# Editing a minibinder against flagellar FliJ

The starting design is a helical minibinder of 64 residues that rests its first two helices, and the loop between them, against the flagellar FliJ protein.

Target sequence: MNKRTDKKKSKAIEVLPSKRTISESNRVGFLKKSKKYAQGKEYNTLEGRIKIINRYLENGEIMISYLNMKTDKIVIANELDVNSLLYRYATEMAKKAQGEELAIRQGKYLSGEVHALRSESEALEEALANAKAEISKQQEIIEKQFELISTLMKKQKRG

Starting design: DEDDTLMQFLVNAATDENVDYDPEVVRTVAKILIKNGLDLEEFAEEYGEEGEEMFKLLLKIKNQ

The predicted pose of the binder on its target:
Amino acid sequence: MNKRTDKKKSKAIEVLPSKRTISESNRVGFLKKSKKYAQGKEYNTLEGRIKIINRYLENGEIMISYLNMKTDKIVIANELDVNSLLYRYATEMAKKAQGEELAIRQGKYLSGEVHALRSESEALEEALANAKAEISKQQEIIEKQFELISTLMKKQKRG
Amino acid sequence: DEDDTLMQFLVNAATDENVDYDPEVVRTVAKILIKNGLDLEEFAEEYGEEGEEMFKLLLKIKNQ
């Protein structure tokens, strides 16, 4: 009995330090933001998925208690520190999204470049084929002219 | 589900006067949420008074 109770107290609650001063705006912000960090809401963080247990005002600070579902610990922290926790996760998601966008854009650019080079290669191959055909045609003409010259030279010597 | 974390981040960025959020992170998250169906009218109704600057940003991104 005592072992389980002591284990629960020693393992389940972790209070994060707060560096923020308390102000009247916190009280107003608490009253206005009833949907912010509502009980039972779950959020992904870099430290694990968390589930909101309670959001309450204590000594002018907006406090959040939440279950870290990865560590099975209940954590109590100032709301601004929880905001920071979500911000770090959002930063990682933003970096991933930007990297993915750049990769897609680079891929589209390279595909266009390959298509342009293929079109250019095909045009050059056609031009080369046409040039080879013209050279062959000219060679044939030259051979016929040489034969004619040779025939005329034979007639001239006989004669 | 992952949208809930990003949505809460956006709400926090709109309403937390004590923390400067990186504009590039905010813009990228806003783009993700708008691409996934964020309702700007619902956002304006819920957070319009405190979230006016964020709403303007969301409109700018949607109109791109």

On binder helix 1, T5, Q8 and N12 form hydrogen bonds with the target, while L6 and F9 lie against the target helix around A90. In the binder's loop, D16 bonds to target N83 and Y21 meets target Y87. Helix 2 follows the target helix toward Q98.

No binding was measured: all structures and outcomes here are computed predictions. Each design is made from the best so far, called the baseline, and edits always name binder residues.

## Helix 1 and helix 4

Is binding increased, decreased or unchanged by F9Y with N12L?

Result: Predicted binding is essentially unchanged, so the baseline stays. Tyrosine keeps the ring contact with target Y87 and A90. Leucine still touches target N83 but gives up hydrogen bonds to it, K36 and Y37, suggesting those bonds are dispensable here.

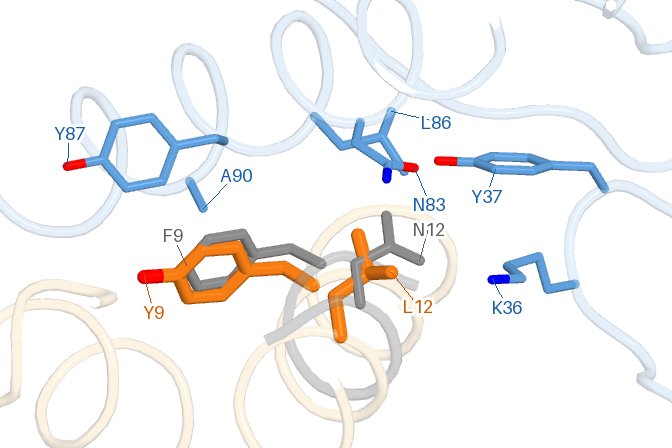
N12L and F9Y near target N83, Y87 and A90, with old side chains gray, new ones orange and target residues blue. The close-ups each come from a single predicted structure, whose polar contacts are dashed; a bond that most other predictions lack is treated as absent in the text.

Is L6R with E50D tolerated without loss of affinity?

Result: Yes, predicted affinity even improves, and both edits enter the baseline. Binder position 6 leaves target A90 and M93, while the shorter acid on helix 4 grazes target S34 and K36 instead of K32 and K33. The binder shifts: its D4 forms a salt bridge with target K41, its Q8 bonds to the backbone of target Y37, and its V11 meets target K36. This new seating may explain the gain, but neither edit is isolated.

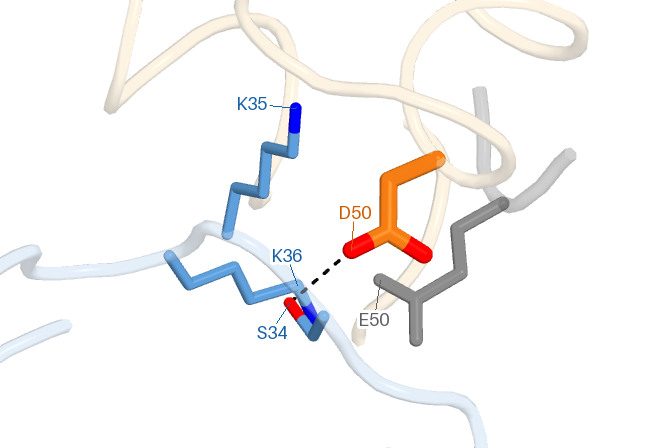
E50D near target S34, K35 and K36, with the old binder laid onto the new pose.

Compared with the baseline, does T15D with D50S improve binding?

Result: No, predicted binding declines. Binder D15 trades a hydrogen bond to target K36 for salt bridges with K33 and K36, and binder S50 only brushes target K33. The contacts just gained by binder D4, Q8 and V11 disappear, perhaps outweighing the new charge pairs.

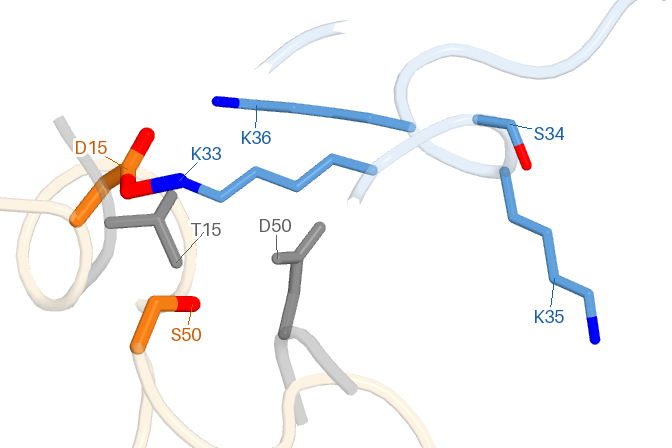
T15D and D50S beside target K33 through K36.

What does N12V with V25Y do to the strength of the complex?

Result: It greatly weakens the modelled complex, leaving no reliable pose. Previously, binder N12 bonded to target Y37 and N83, and binder V25 nestled against target A90, T91 and A94. Since leucine is tolerated at 12, lost hydrogen bonds alone are an unlikely cause. Tyrosine may be too bulky at 25, or valine may suit helix 1 poorly.

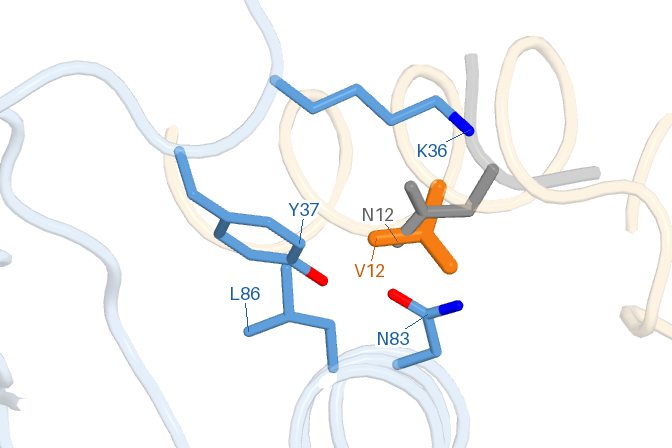
N12V laid onto the earlier pose, near target K36, Y37, N83 and L86.

## The connecting loop and helix 1

Does the binder bind better with D16S and D22N?

Result: No, it is predicted to bind far worse, and its placement becomes uncertain. In the baseline, binder D16 bonds to target N83, and the backbone of binder D22 bonds to target Y87. Both edits remove a negative charge from the loop, and either could be responsible.

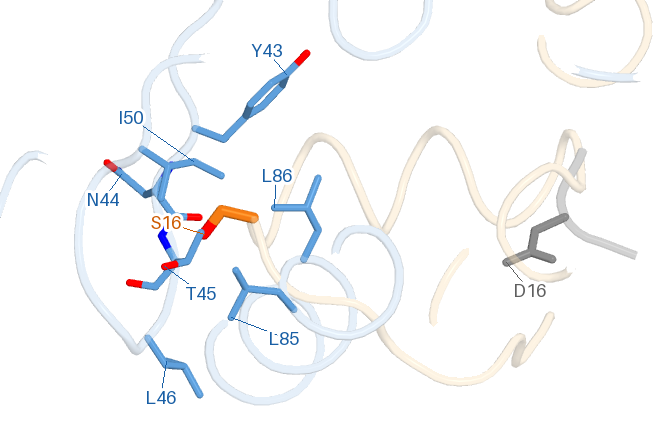
D16S laid onto the earlier pose, with target Y43, N44, L85 and L86 among the residues drawn.

Do T5D and E45D increase binding, decrease it or leave it unchanged?

Result: Predicted binding decreases sharply. Binder T5 lay against target Y43 and Y89 and bonded to the N44 backbone. Aspartate bonds to target N44 and Y89 and touches M93, but leaves Y43. A charge may be costly among these rings, although binder D45, now grazing target K35, could contribute.

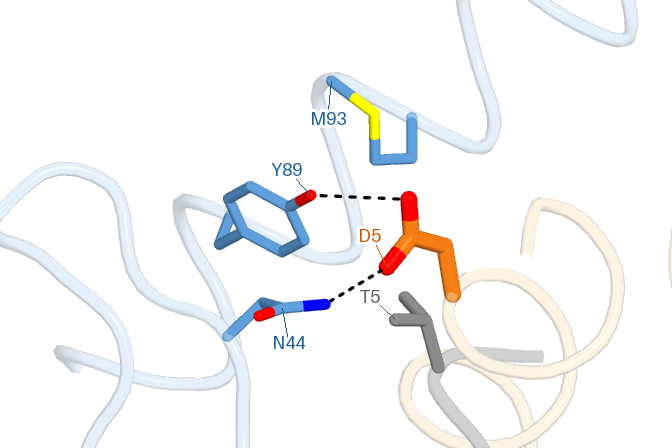
T5D near target N44, Y89 and M93, with the old binder laid onto the new pose.

Can the binder take Q8L and F43I without losing affinity?

Result: Yes, expected affinity is about the same, and the baseline stays. Leucine cannot make glutamine's hydrogen bonds but fits among the same target residues, K36, Y37, Y43 and L86, so filling this space may be enough. Binder position 43 has no lasting target contact either way.

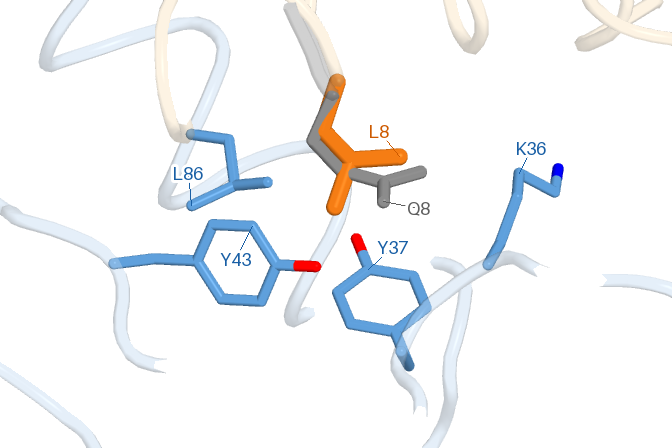
Q8L among target K36, Y37, Y43 and L86.

Does the design with E2K and D22L improve on the baseline?

Result: No, predicted binding falls steeply, and no dependable pose emerges. Binder E2 had no stable target contact, whereas binder D22 bonded to target Y87 through its backbone. Leucine may disturb the loop, though the charge reversal at position 2 cannot be excluded.

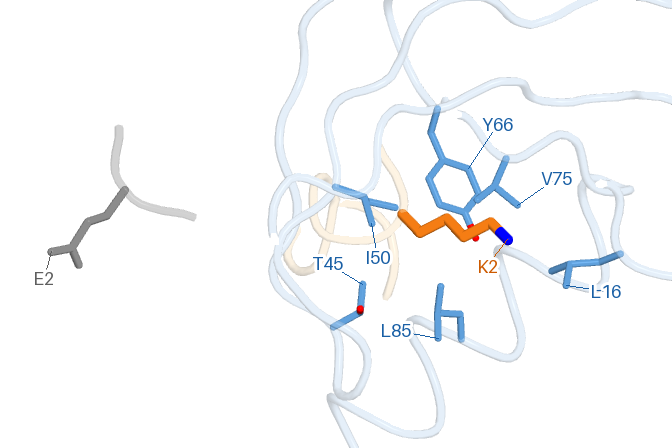
E2K laid onto the earlier pose, with target T45, I50, Y66 and L85 among the residues drawn.

How do D22K and Y47F affect the strength of the complex?

Result: They weaken it greatly in the prediction. Binder K22 keeps the backbone bond to target Y87, while binder position 47 loses its light touch on target K35 and Y43. The salt bridge to target K41 and the bond to its Y37 backbone also go. The local changes hardly explain so large a drop; aspartate at 22 may help shape the loop.

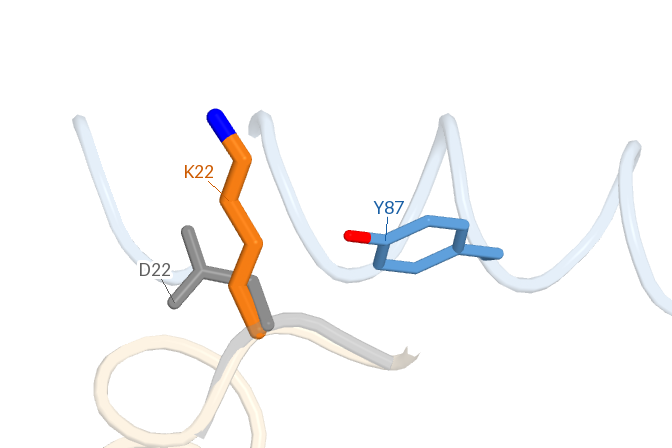
D22K beside target Y87.

## Around the target's lysine-rich loop

Is binding better with V11M and E17S?

Result: No, it is predicted to be worse. Methionine loses valine's contact with target K36, and binder T15 loses its hydrogen bond to that lysine. Binder position 17 gives up only a glancing contact with target S25, so a looser hold on K36 is a plausible cause.

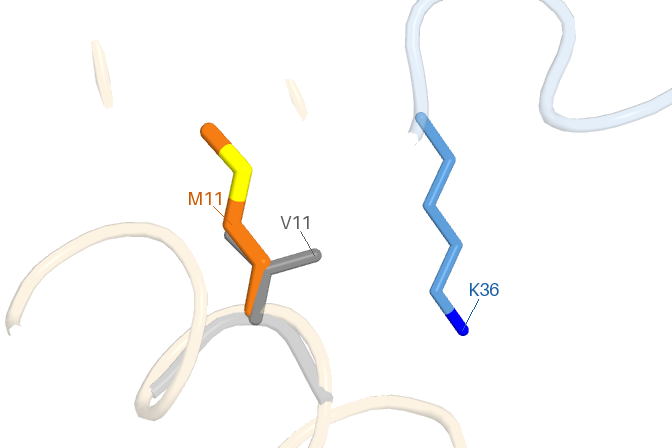
V11M beside target K36.

Is binding raised, lowered or unchanged by T15E with I32S?

Result: Computed binding is lowered. Binder E15 forms salt bridges with target K33 and K36, while binder position 32 loses a faint contact with target A97. As with T15D, binder D4, Q8 and V11 lose contacts, suggesting that an acid at 15 draws helix 1 out of place.

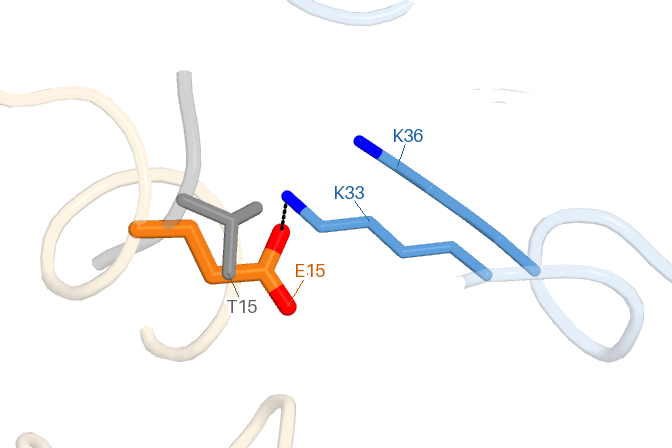
T15E beside target K33 and K36.

Are Q8M and N36R tolerated without loss of affinity?

Result: Yes, predicted affinity is about level, and the baseline stays. Like leucine, methionine keeps the packing against target K36, Y37, Y43 and L86 without glutamine's hydrogen bonds. Binder position 36 makes no persistent target contact before or after.

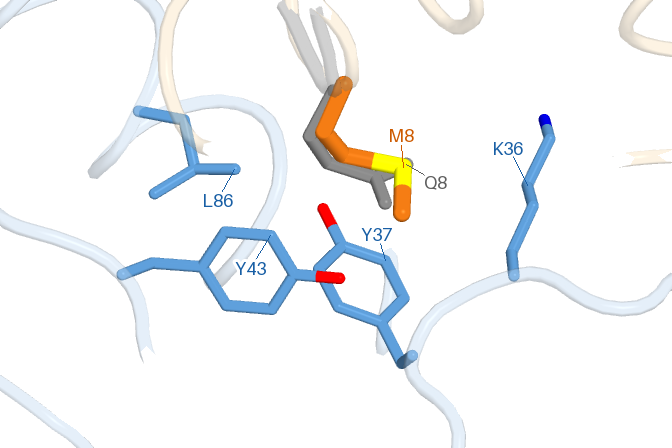
Q8M among target K36, Y37, Y43 and L86, with the old binder laid onto the new pose.

## Along the target helix

Relative to the baseline, does Q8M with E17P improve binding?

Result: No, predicted binding declines. Methionine packs as in the previous design, which points toward proline as the cause. Its rigid backbone may distort the loop: the faint contact with target S25 goes, binder V19 leaves target Y87, and binder V25 leaves target A90.

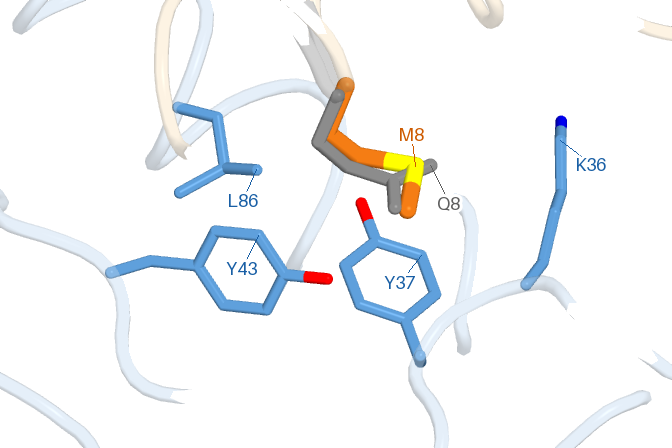
Q8M among target K36, Y37, Y43 and L86.

What do N18R and V19I do to the strength of the complex?

Result: They strengthen the modelled complex, and both join the baseline. Arginine keeps the contact with target L80 and adds a salt bridge to E79. Where valine met only target Y87, the larger isoleucine also reaches L80, N83 and S84. Charge pairing, fuller packing or both may account for the gain.

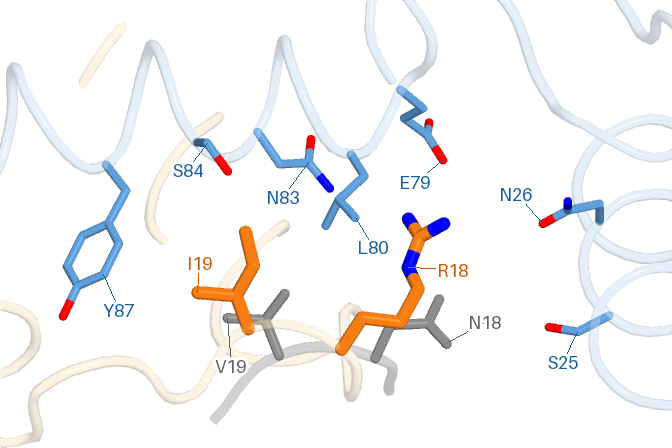
N18R and V19I near target E79, L80, N83, S84 and Y87.

Does the binder hold the target better with D16Y and D50L?

Result: No, predicted binding is far worse. Binder position 16 loses its hydrogen bond to target N83 and only skims L80. Binder D50, which in this baseline bonds to target S34 and the K35 backbone, becomes a leucine with no lasting contact. The pose shifts and helix 1 loses contacts, suggesting that one or both aspartates steady the binder.

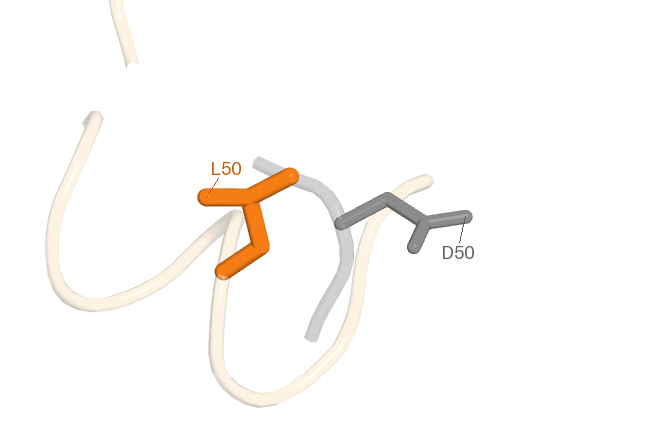
D50L, with the old binder laid onto the new pose and no target residue close enough to draw.

Do R6L and Q8L increase binding, decrease it or leave it unchanged?

Result: Predicted binding is about unchanged, so the baseline stays. Binder L6 settles against target Y89, A90 and M93, while binder L8 keeps glutamine's packing partners without its hydrogen bonds. The pose shifts, and binder V11 and T15 stop packing against target K36. Gains and losses may cancel, and arginine at 6 appears inessential.

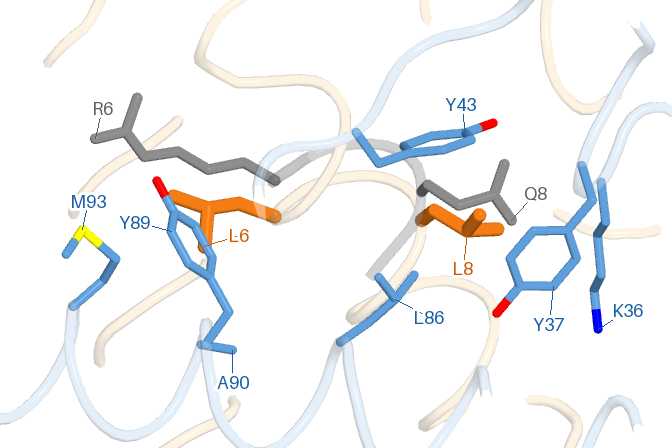
Q8L and R6L near target Y37, Y43, L86, Y89, A90 and M93.

Is Y21H with D22S tolerated without loss of affinity?

Result: No, predicted affinity drops greatly, and the binder has no trustworthy placement. Both original residues engaged target Y87, one by packing and the other through its backbone. Every design that replaces binder D22 fares far worse, which implicates it, although each carries a second edit.

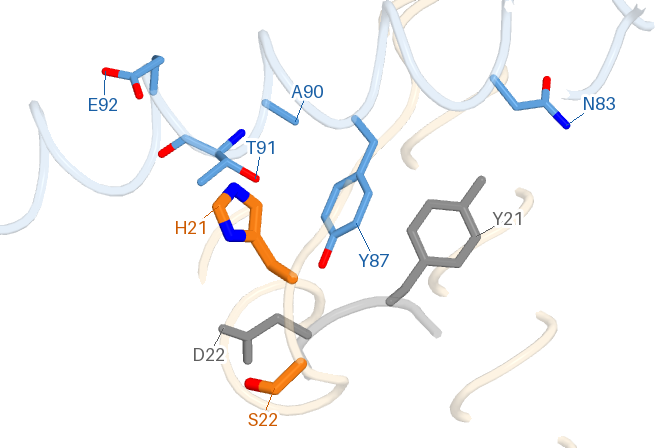
Y21H and D22S laid onto the earlier pose, near target N83, Y87, A90 and T91.

## The whole interface

The best design carries L6R, N18R, V19I and E50D. It is predicted to bind better than the start, with a confidently modelled interface.

Final design: DEDDTRMQFLVNAATDERIDYDPEVVRTVAKILIKNGLDLEEFAEEYGEDGEEMFKLLLKIKNQ

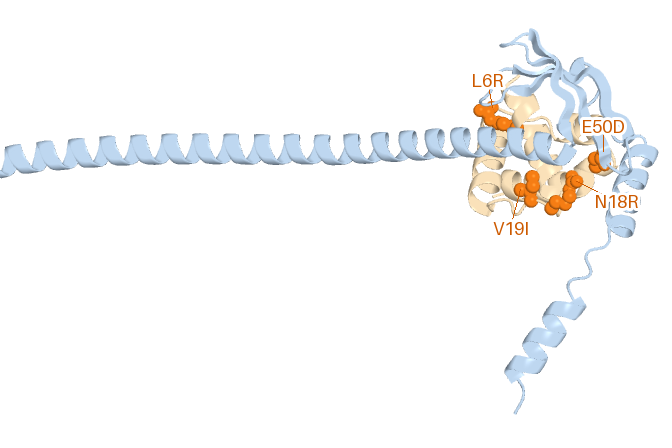
The final complex, with the target pale blue, the binder pale orange and side chains that differ from the start as orange spheres.

Along the target helix, the predictions favor a binder loop with arginine at 18 facing target E79, isoleucine at 19 against target L80 and Y87, and D16, Y21 and D22 retained. Beside it, binder position 9 takes an aromatic ring, and compact V25 fits the target's alanines.

Toward the target's lysine-rich loop and neighboring strand, they favor uncharged T5, V11 and T15 on the binder, with D4 pairing with target K41 and a short acid at binder position 50. Binder position 8 accepts glutamine, leucine or methionine, position 6 arginine or leucine, and position 12 asparagine or leucine.

Because the edits come in pairs, single-position lessons remain inferences. The predictions argue against acids at binder positions 5 and 15, proline at 17, a bulky ring at 25, and replacing the aspartates at 16, 22 and 50.